User: Which surface of the target does this nanobody cover? The target is PilW, a type IV pilus biogenesis and stability protein from Neisseria lisongii.

Target: MKGGKWLWAVLLLAGCAAMSGVNVSERDARMADIKTRLALAYMNAGDYRNATDNIEAAVRFDRNSSTAWLVRAQIYQYLNLNNKAQESFDRALALQPNSAEINNNYGWFVCNSLNRPEAALPHFNKALADPTYPTPHIAYLNKGICSGRMGHTAEAEQALKQALALRPDFAAAQTALLQIQTASEYGAERK

Starting nanobody: QVQLVESGGGLVQPGGSLRLSCVDSRSISSYIQMNWYRQAPGKERELVAALNRAGRTYYADSVKGRFTISRDNAKNTVYLQMRDLKPEDTAVYYCNLIKKIFQIDPPWGQGTQVTVSS

This is the structural model for those sequences.
Amino acid sequence: MKGGKWLWAVLLLAGCAAMSGVNVSERDARMADIKTRLALAYMNAGDYRNATDNIEAAVRFDRNSSTAWLVRAQIYQYLNLNNKAQESFDRALALQPNSAEINNNYGWFVCNSLNRPEAALPHFNKALADPTYPTPHIAYLNKGICSGRMGHTAEAEQALKQALALRPDFAAAQTALLQIQTASEYGAERK
Amino acid sequence: QVQLVESGGGLVQPGGSLRLSCVDSRSISSYIQMNWYRQAPGKERELVAALNRAGRTYYADSVKGRFTISRDNAKNTVYLQMRDLKPEDTAVYYCNLIKKIFQIDPPWGQGTQVTVSS
């Protein structure tokens, strides 16, 4: 029994809450992190059965992991299981309602998977209001695309130019801007 | 049903030239943007060139000055003129035509192989 010798020593030294390595809650949180990382690796490899099996295990180990709920949302969004994706986003947002990463990803889900681009914009704006958000160019891209889908081409162009101001070599934003400029410039010439 | 056919690929020496064609069974004048992508073995598909209906272009940094995208509406054909080809240009090249702004799942062609070998 690999844990018996050090578990008994740790129990004798301090109360269970003070002993590192034997805290069941710490082990559950560590297992949830491991399973979340495995789920991402399987998702990237296209093994969606193993991705779902691991992320379901992750949220069972730690129901308070906003990261695990976000990854669960992304997996089910990819699989077009919108009810499970929505549930996962709801859990992630309940845990961290102001997380820029969660708000940006939820906004994209609302815009692209639920086809509700107007309802997505407040979530992108919440992500962009966070000065510690490390990838604001992604939220500007998503805002630009969703604005463009609503026919709001001036707003879309502004958002895409902001993405390029942050990352000039951001190919997704460059080519998205090209599509918006077709609609904007072509229409203006015909008036 | 839209059917895109890429052609013009082949084996070429470094420094050589190829012109890829993308033919649509329908008119291309209704498309708002025409794209060329490539996918090298073991890599993700990447955008190489784009041309919008207003004549604006995009080129990836790796191909700027060597590749030119163009169209011929009378022939319903989009071209990618490739010059000064390098071994790193070896890939399958795909065209992609966009009808609506941020169209979901636009149609793809079958691709054409370009191989640049010494």

Expert: It covers a helical surface near the C-terminus, from target A171 to Y186, plus I145, G148 and R149 on a neighboring helix. Both chains are numbered sequentially, without an antibody scheme. All structures and binding effects here are computed, not measured. Each mutant is compared with the template, the best design so far.

User: Binder A54, in CDR2, only grazes target T182 and E185. Is it correct to say that A54L is predicted to outperform the starting design?

Expert: Correct, and it becomes the template. Leucine rests against target Q181, T182 and E185, probably filling space that alanine leaves empty. Binder R56 gains a hydrogen bond to Q181, while N52 loses one to T182.

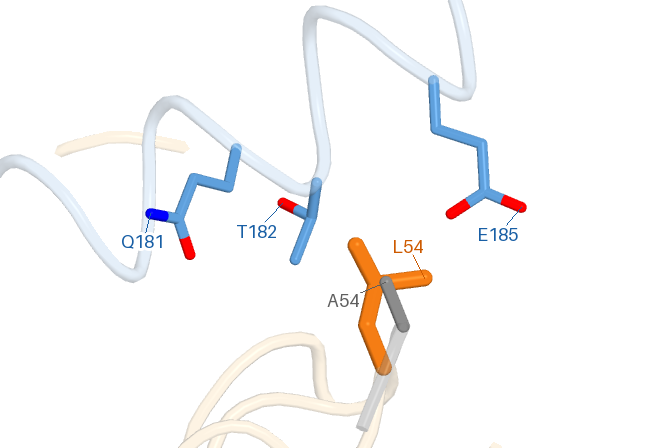
A54L beside Q181, T182 and E185, with the old side chain gray, the new one orange and target residues blue. The close-ups each come from a single predicted structure, whose polar contacts are dashed; the text counts only contacts that most of the models share.

User: Is predicted binding lost with L54H, which replaces that leucine?

Expert: Yes, it declines sharply. Histidine keeps T182 and E185 but misses Q181, and binder N52 loses its hydrogen bond to the target L178 backbone. A flat, polar ring seems to fit less well than leucine.

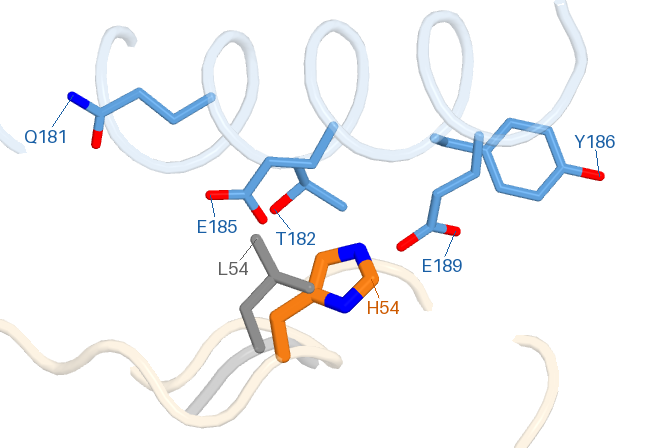
L54H near target Q181, T182 and E185.

User: Binder F102, in CDR3, nestles among target I145, G148, R149, A176, Q179 and I180. Does F102H sacrifice predicted binding strength?

Expert: Yes, a great deal, and no reliable bound arrangement emerges. This pocket between helices is largely nonpolar, so burying histidine's nitrogens is probably costly.

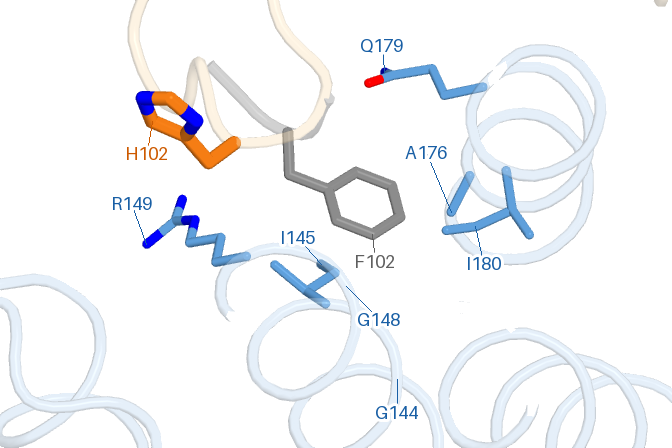
F102H laid onto the template's pose, among target I145, G148, A176 and I180.

User: Binder I32, in CDR1, touches target T182, and R56, in CDR2, hydrogen-bonds to Q181. Is I32F+R56Y predicted to outperform the template?

Expert: No, it underperforms. Each ring touches the same target residue as before, but position 56 loses its hydrogen bond, and the binder shifts, taking Y58 off target A171 and T175. Added bulk may be responsible, though neither mutation can be singled out.

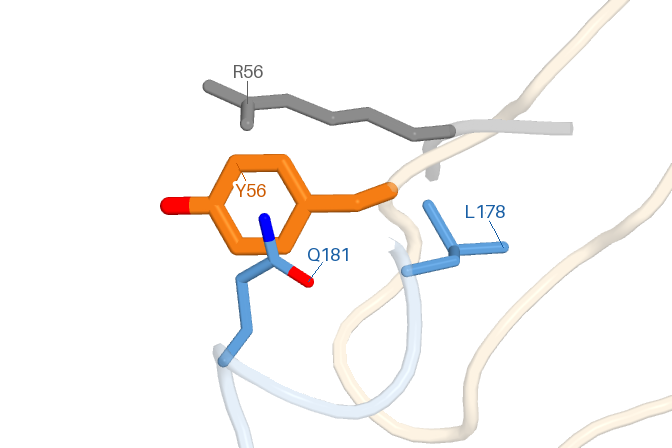
R56Y near target L178 and Q181.

User: Is predicted binding lost with R56P, at the same Q181 contact?

Expert: Yes, it declines. Proline makes no lasting contact, the binder shifts, and its Q33 lets go of target Q179. Proline's rigid backbone may distort CDR2.

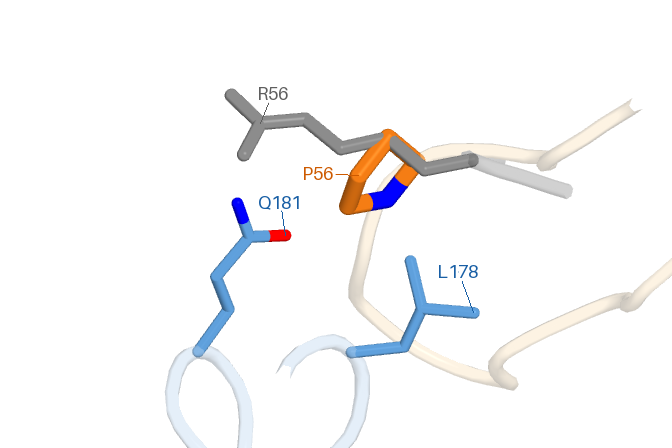
R56P near target L178 and Q181.

User: Binder L54 lies against target Q181, T182 and E185, and F102 occupies the pocket. Does L54R+F102Y sacrifice predicted strength?

Expert: Yes, severely, leaving no dependable pose. Both add polar groups where nonpolar side chains sit, and either could be the cause.

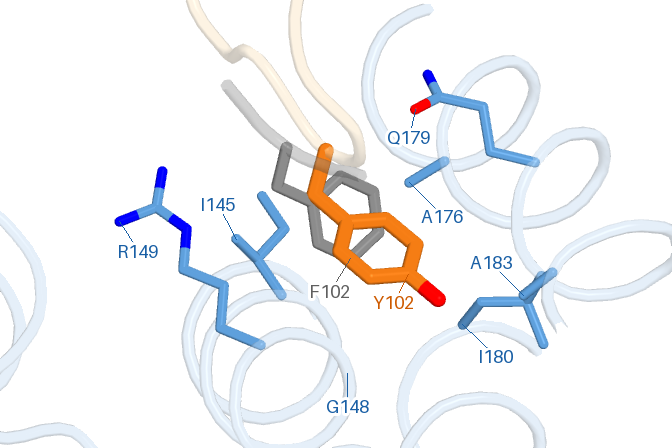
F102Y with target I145, G148, A176 and I180.

User: Binder A50, in CDR2, just brushes target T175 and L178. Is A50V+F102V, which also changes the pocket residue, predicted to outperform the template?

Expert: No, it falls far short, and its placement is uncertain. Valine may underfill the pocket or crowd position 50, but the effects cannot be separated.

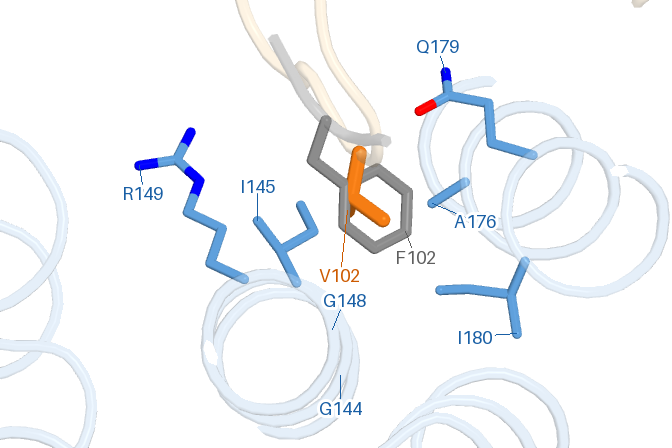
F102V with target I145, G148, A176 and I180.

User: Is predicted binding lost with F102L alone, in that pocket?

Expert: Yes, it drops steeply. Leucine keeps the same neighbors and the backbone hydrogen bonds to target R149 and Q179, yet the binder shifts, and its Q33 and N52 lose their bonds to the target backbone. The pocket apparently needs phenylalanine's size and shape as well as its nonpolar character.

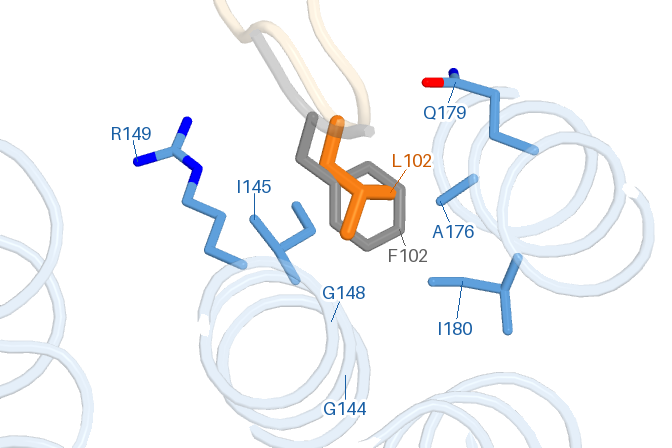
F102L among target I145, G148, R149, A176, Q179 and I180.

User: Binder Y58, in CDR2, leans on target A171, Q174 and T175. Does Y58L sacrifice predicted strength?

Expert: No, strength improves, and the template now carries A54L+Y58L. Leucine retains Q174 and T175 but gives up A171, and binder L54 loses touch with T182. These contacts do not explain the gain, though a compact side chain may sit more easily against the helix.

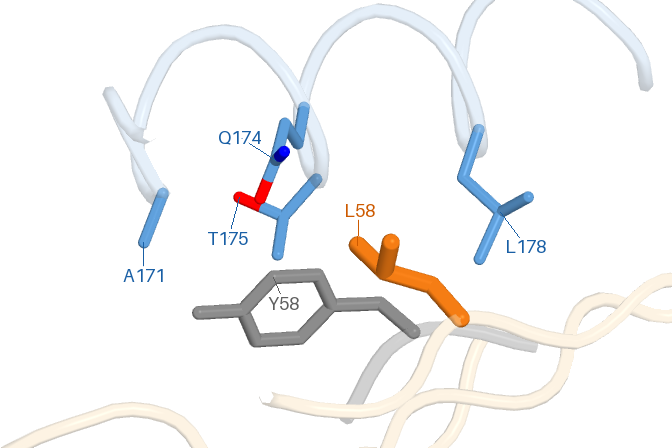
Y58L near target A171, Q174 and T175.

User: Binder Q33, in CDR1, hydrogen-bonds to the backbone of target T175 and Q179, while L58 touches Q174 and T175. Is Q33Y+L58S predicted to outperform the template?

Expert: No, it does far worse, with no trustworthy pose. Tyrosine probably cannot reproduce glutamine's hydrogen bonds, and serine offers little packing surface. Either could matter.

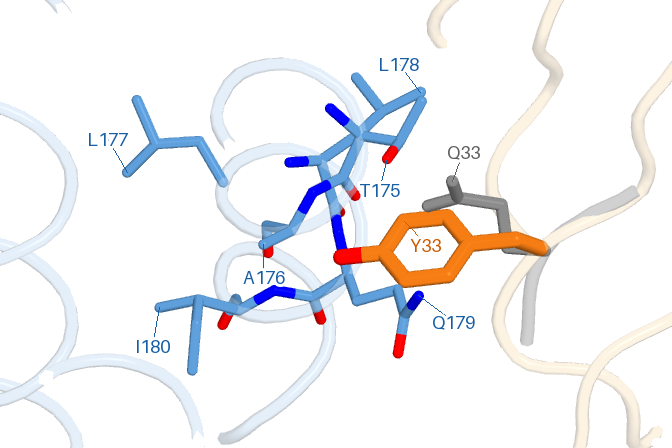
Q33Y laid onto the template's pose, near target T175, L178 and Q179.

User: Binder I32 touches target T182, and I98, in CDR3, scarcely reaches Q179. Is predicted binding lost with I32V+I98Y?

Expert: No, it is gained, and both mutations join the template. Valine and tyrosine each settle against target Q179, and binder L54 regains T182. Closer packing around Q179 is a plausible reason, though this mutant cannot divide the credit.

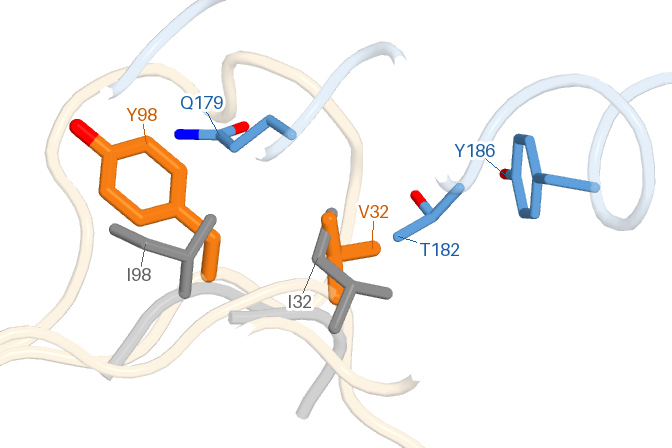
I32V+I98Y near target Q179 and T182.

User: Binder R56 still hydrogen-bonds to target Q181. Does R56E sacrifice predicted strength?

Expert: No, strength is about the same, and the template keeps arginine. Glutamate only skims target L178 and Q181, so neither the hydrogen bond nor the positive charge seems essential. That favors a backbone effect as the explanation for R56P.

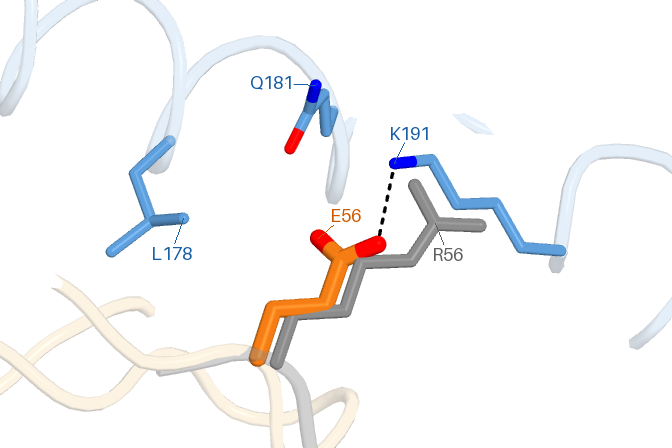
R56E near target L178, Q181 and K191.

User: Binder R53, in CDR2, lies against target T182 and hydrogen-bonds to its backbone. Is R53L predicted to outperform the template?

Expert: No, it underperforms. Leucine touches target Y186 instead, and binder V32 loses Q179. Leucine's side chain cannot donate a hydrogen bond, which may loosen the hold on T182.

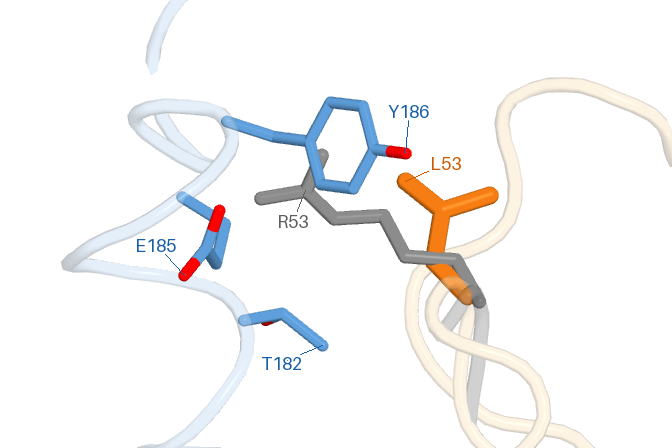
R53L near target T182, E185 and Y186.

User: Binder I101, in CDR3, rests on target A183. Is predicted binding lost with I101P?

Expert: Yes, it declines sharply. Proline keeps A183 and adds Y186, and binder R53 gains a salt bridge to target E189, although V32 loses Q179. The contacts hardly explain so large a drop, but proline may strain the loop that presents F102.

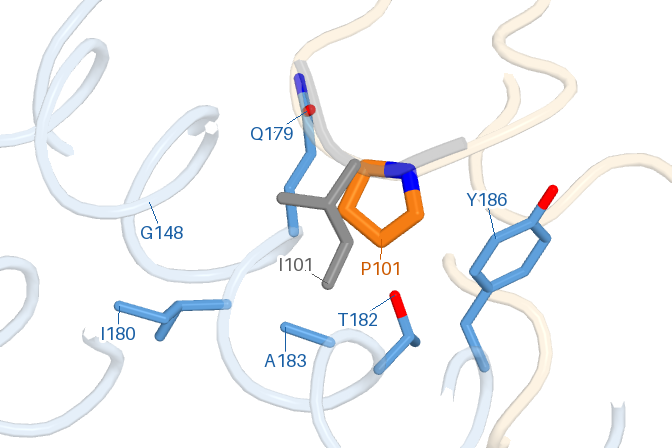
I101P near target Q179, A183 and Y186.

User: Binder L58 touches target Q174 and T175, and Y98 touches Q179. Does L58Y+Y98I, restoring both starting residues, sacrifice predicted strength?

Expert: Yes, heavily. Tyrosine 58 recovers target A171, but isoleucine 98 hardly reaches Q179, and binder V32 loses it too. Keeping I32V evidently cannot make up for these reversals.

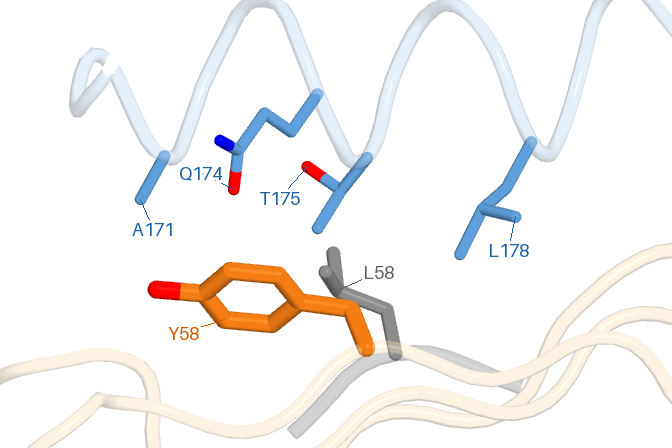
L58Y near target A171, Q174 and T175.

User: Is Y98M, changing that Q179 contact alone, predicted to outperform the template?

Expert: No, it underperforms. Methionine makes only glancing contact with target Q179, and binder V32 again loses it. With isoleucine behaving similarly, tyrosine's broad ring seems to supply the packing here and may help seat V32.

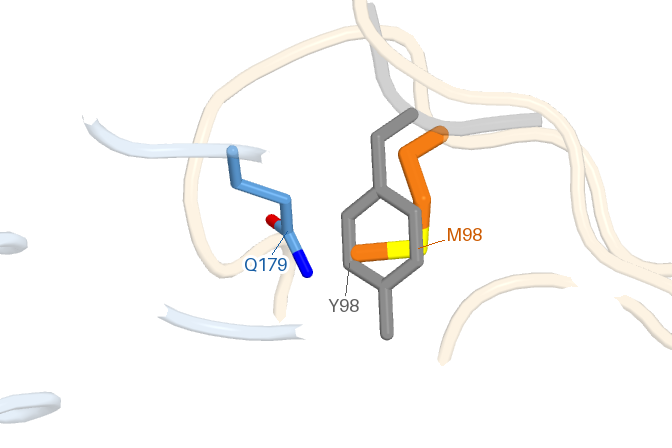
Y98M beside target Q179.

User: Is predicted binding lost with R53Y, replacing the arginine bonded to target T182?

Expert: Yes, by a wide margin. Tyrosine only grazes T182 and Y186, the hydrogen bond disappears, and binder N52 also loses T182. Like leucine, it seems unable to match arginine's long, flexible reach to the backbone.

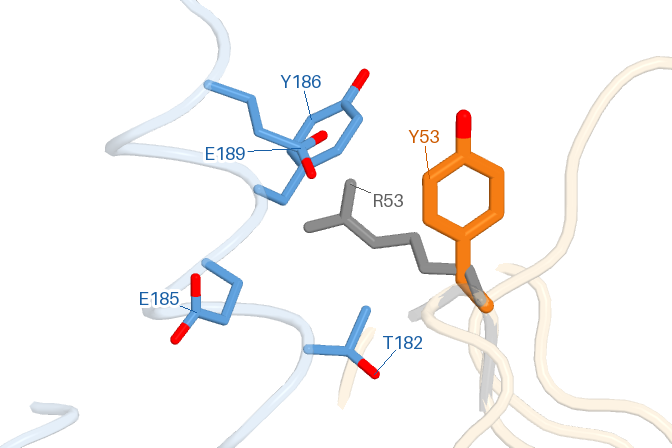
R53Y near target T182, E185 and Y186.

User: Which design is best overall?

Expert: The template carrying I32V+A54L+Y58L+I98Y, which is predicted to bind far better than the start, with a confidently modelled interface.

Final nanobody: QVQLVESGGGLVQPGGSLRLSCVDSRSISSYVQMNWYRQAPGKERELVAALNRLGRTLYADSVKGRFTISRDNAKNTVYLQMRDLKPEDTAVYYCNLYKKIFQIDPPWGQGTQVTVSS

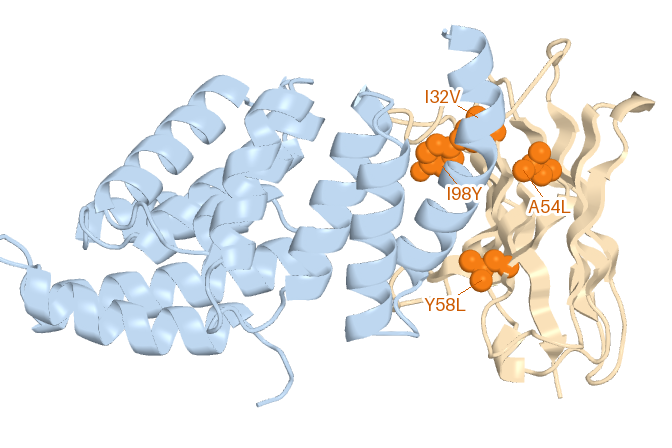
The final complex, with the target pale blue, the binder pale orange and side chains that differ from the start as orange spheres.

User: What does this target want from a binder?

Expert: The predictions favor phenylalanine at binder position 102, filling the pocket lined by target I145, G148, A176, Q179 and I180. Along the helix from Q174 to E185, they favor leucine at binder positions 54 and 58, and tyrosine at 98 against target Q179, accompanied by valine at 32, whose own contribution is unresolved.

Binder Q33, N52 and R53 hydrogen-bond to that helix's backbone. The predictions support keeping arginine at 53, while the case for Q33 and N52 rests mainly on their contacts. Position 56 is more tolerant, accepting either charge.

They disfavor smaller or more polar residues at 102, histidine at 54, leucine or tyrosine at 53, methionine at 98, and proline at 56 or 101. Fit appears to matter more than simply touching additional target residues.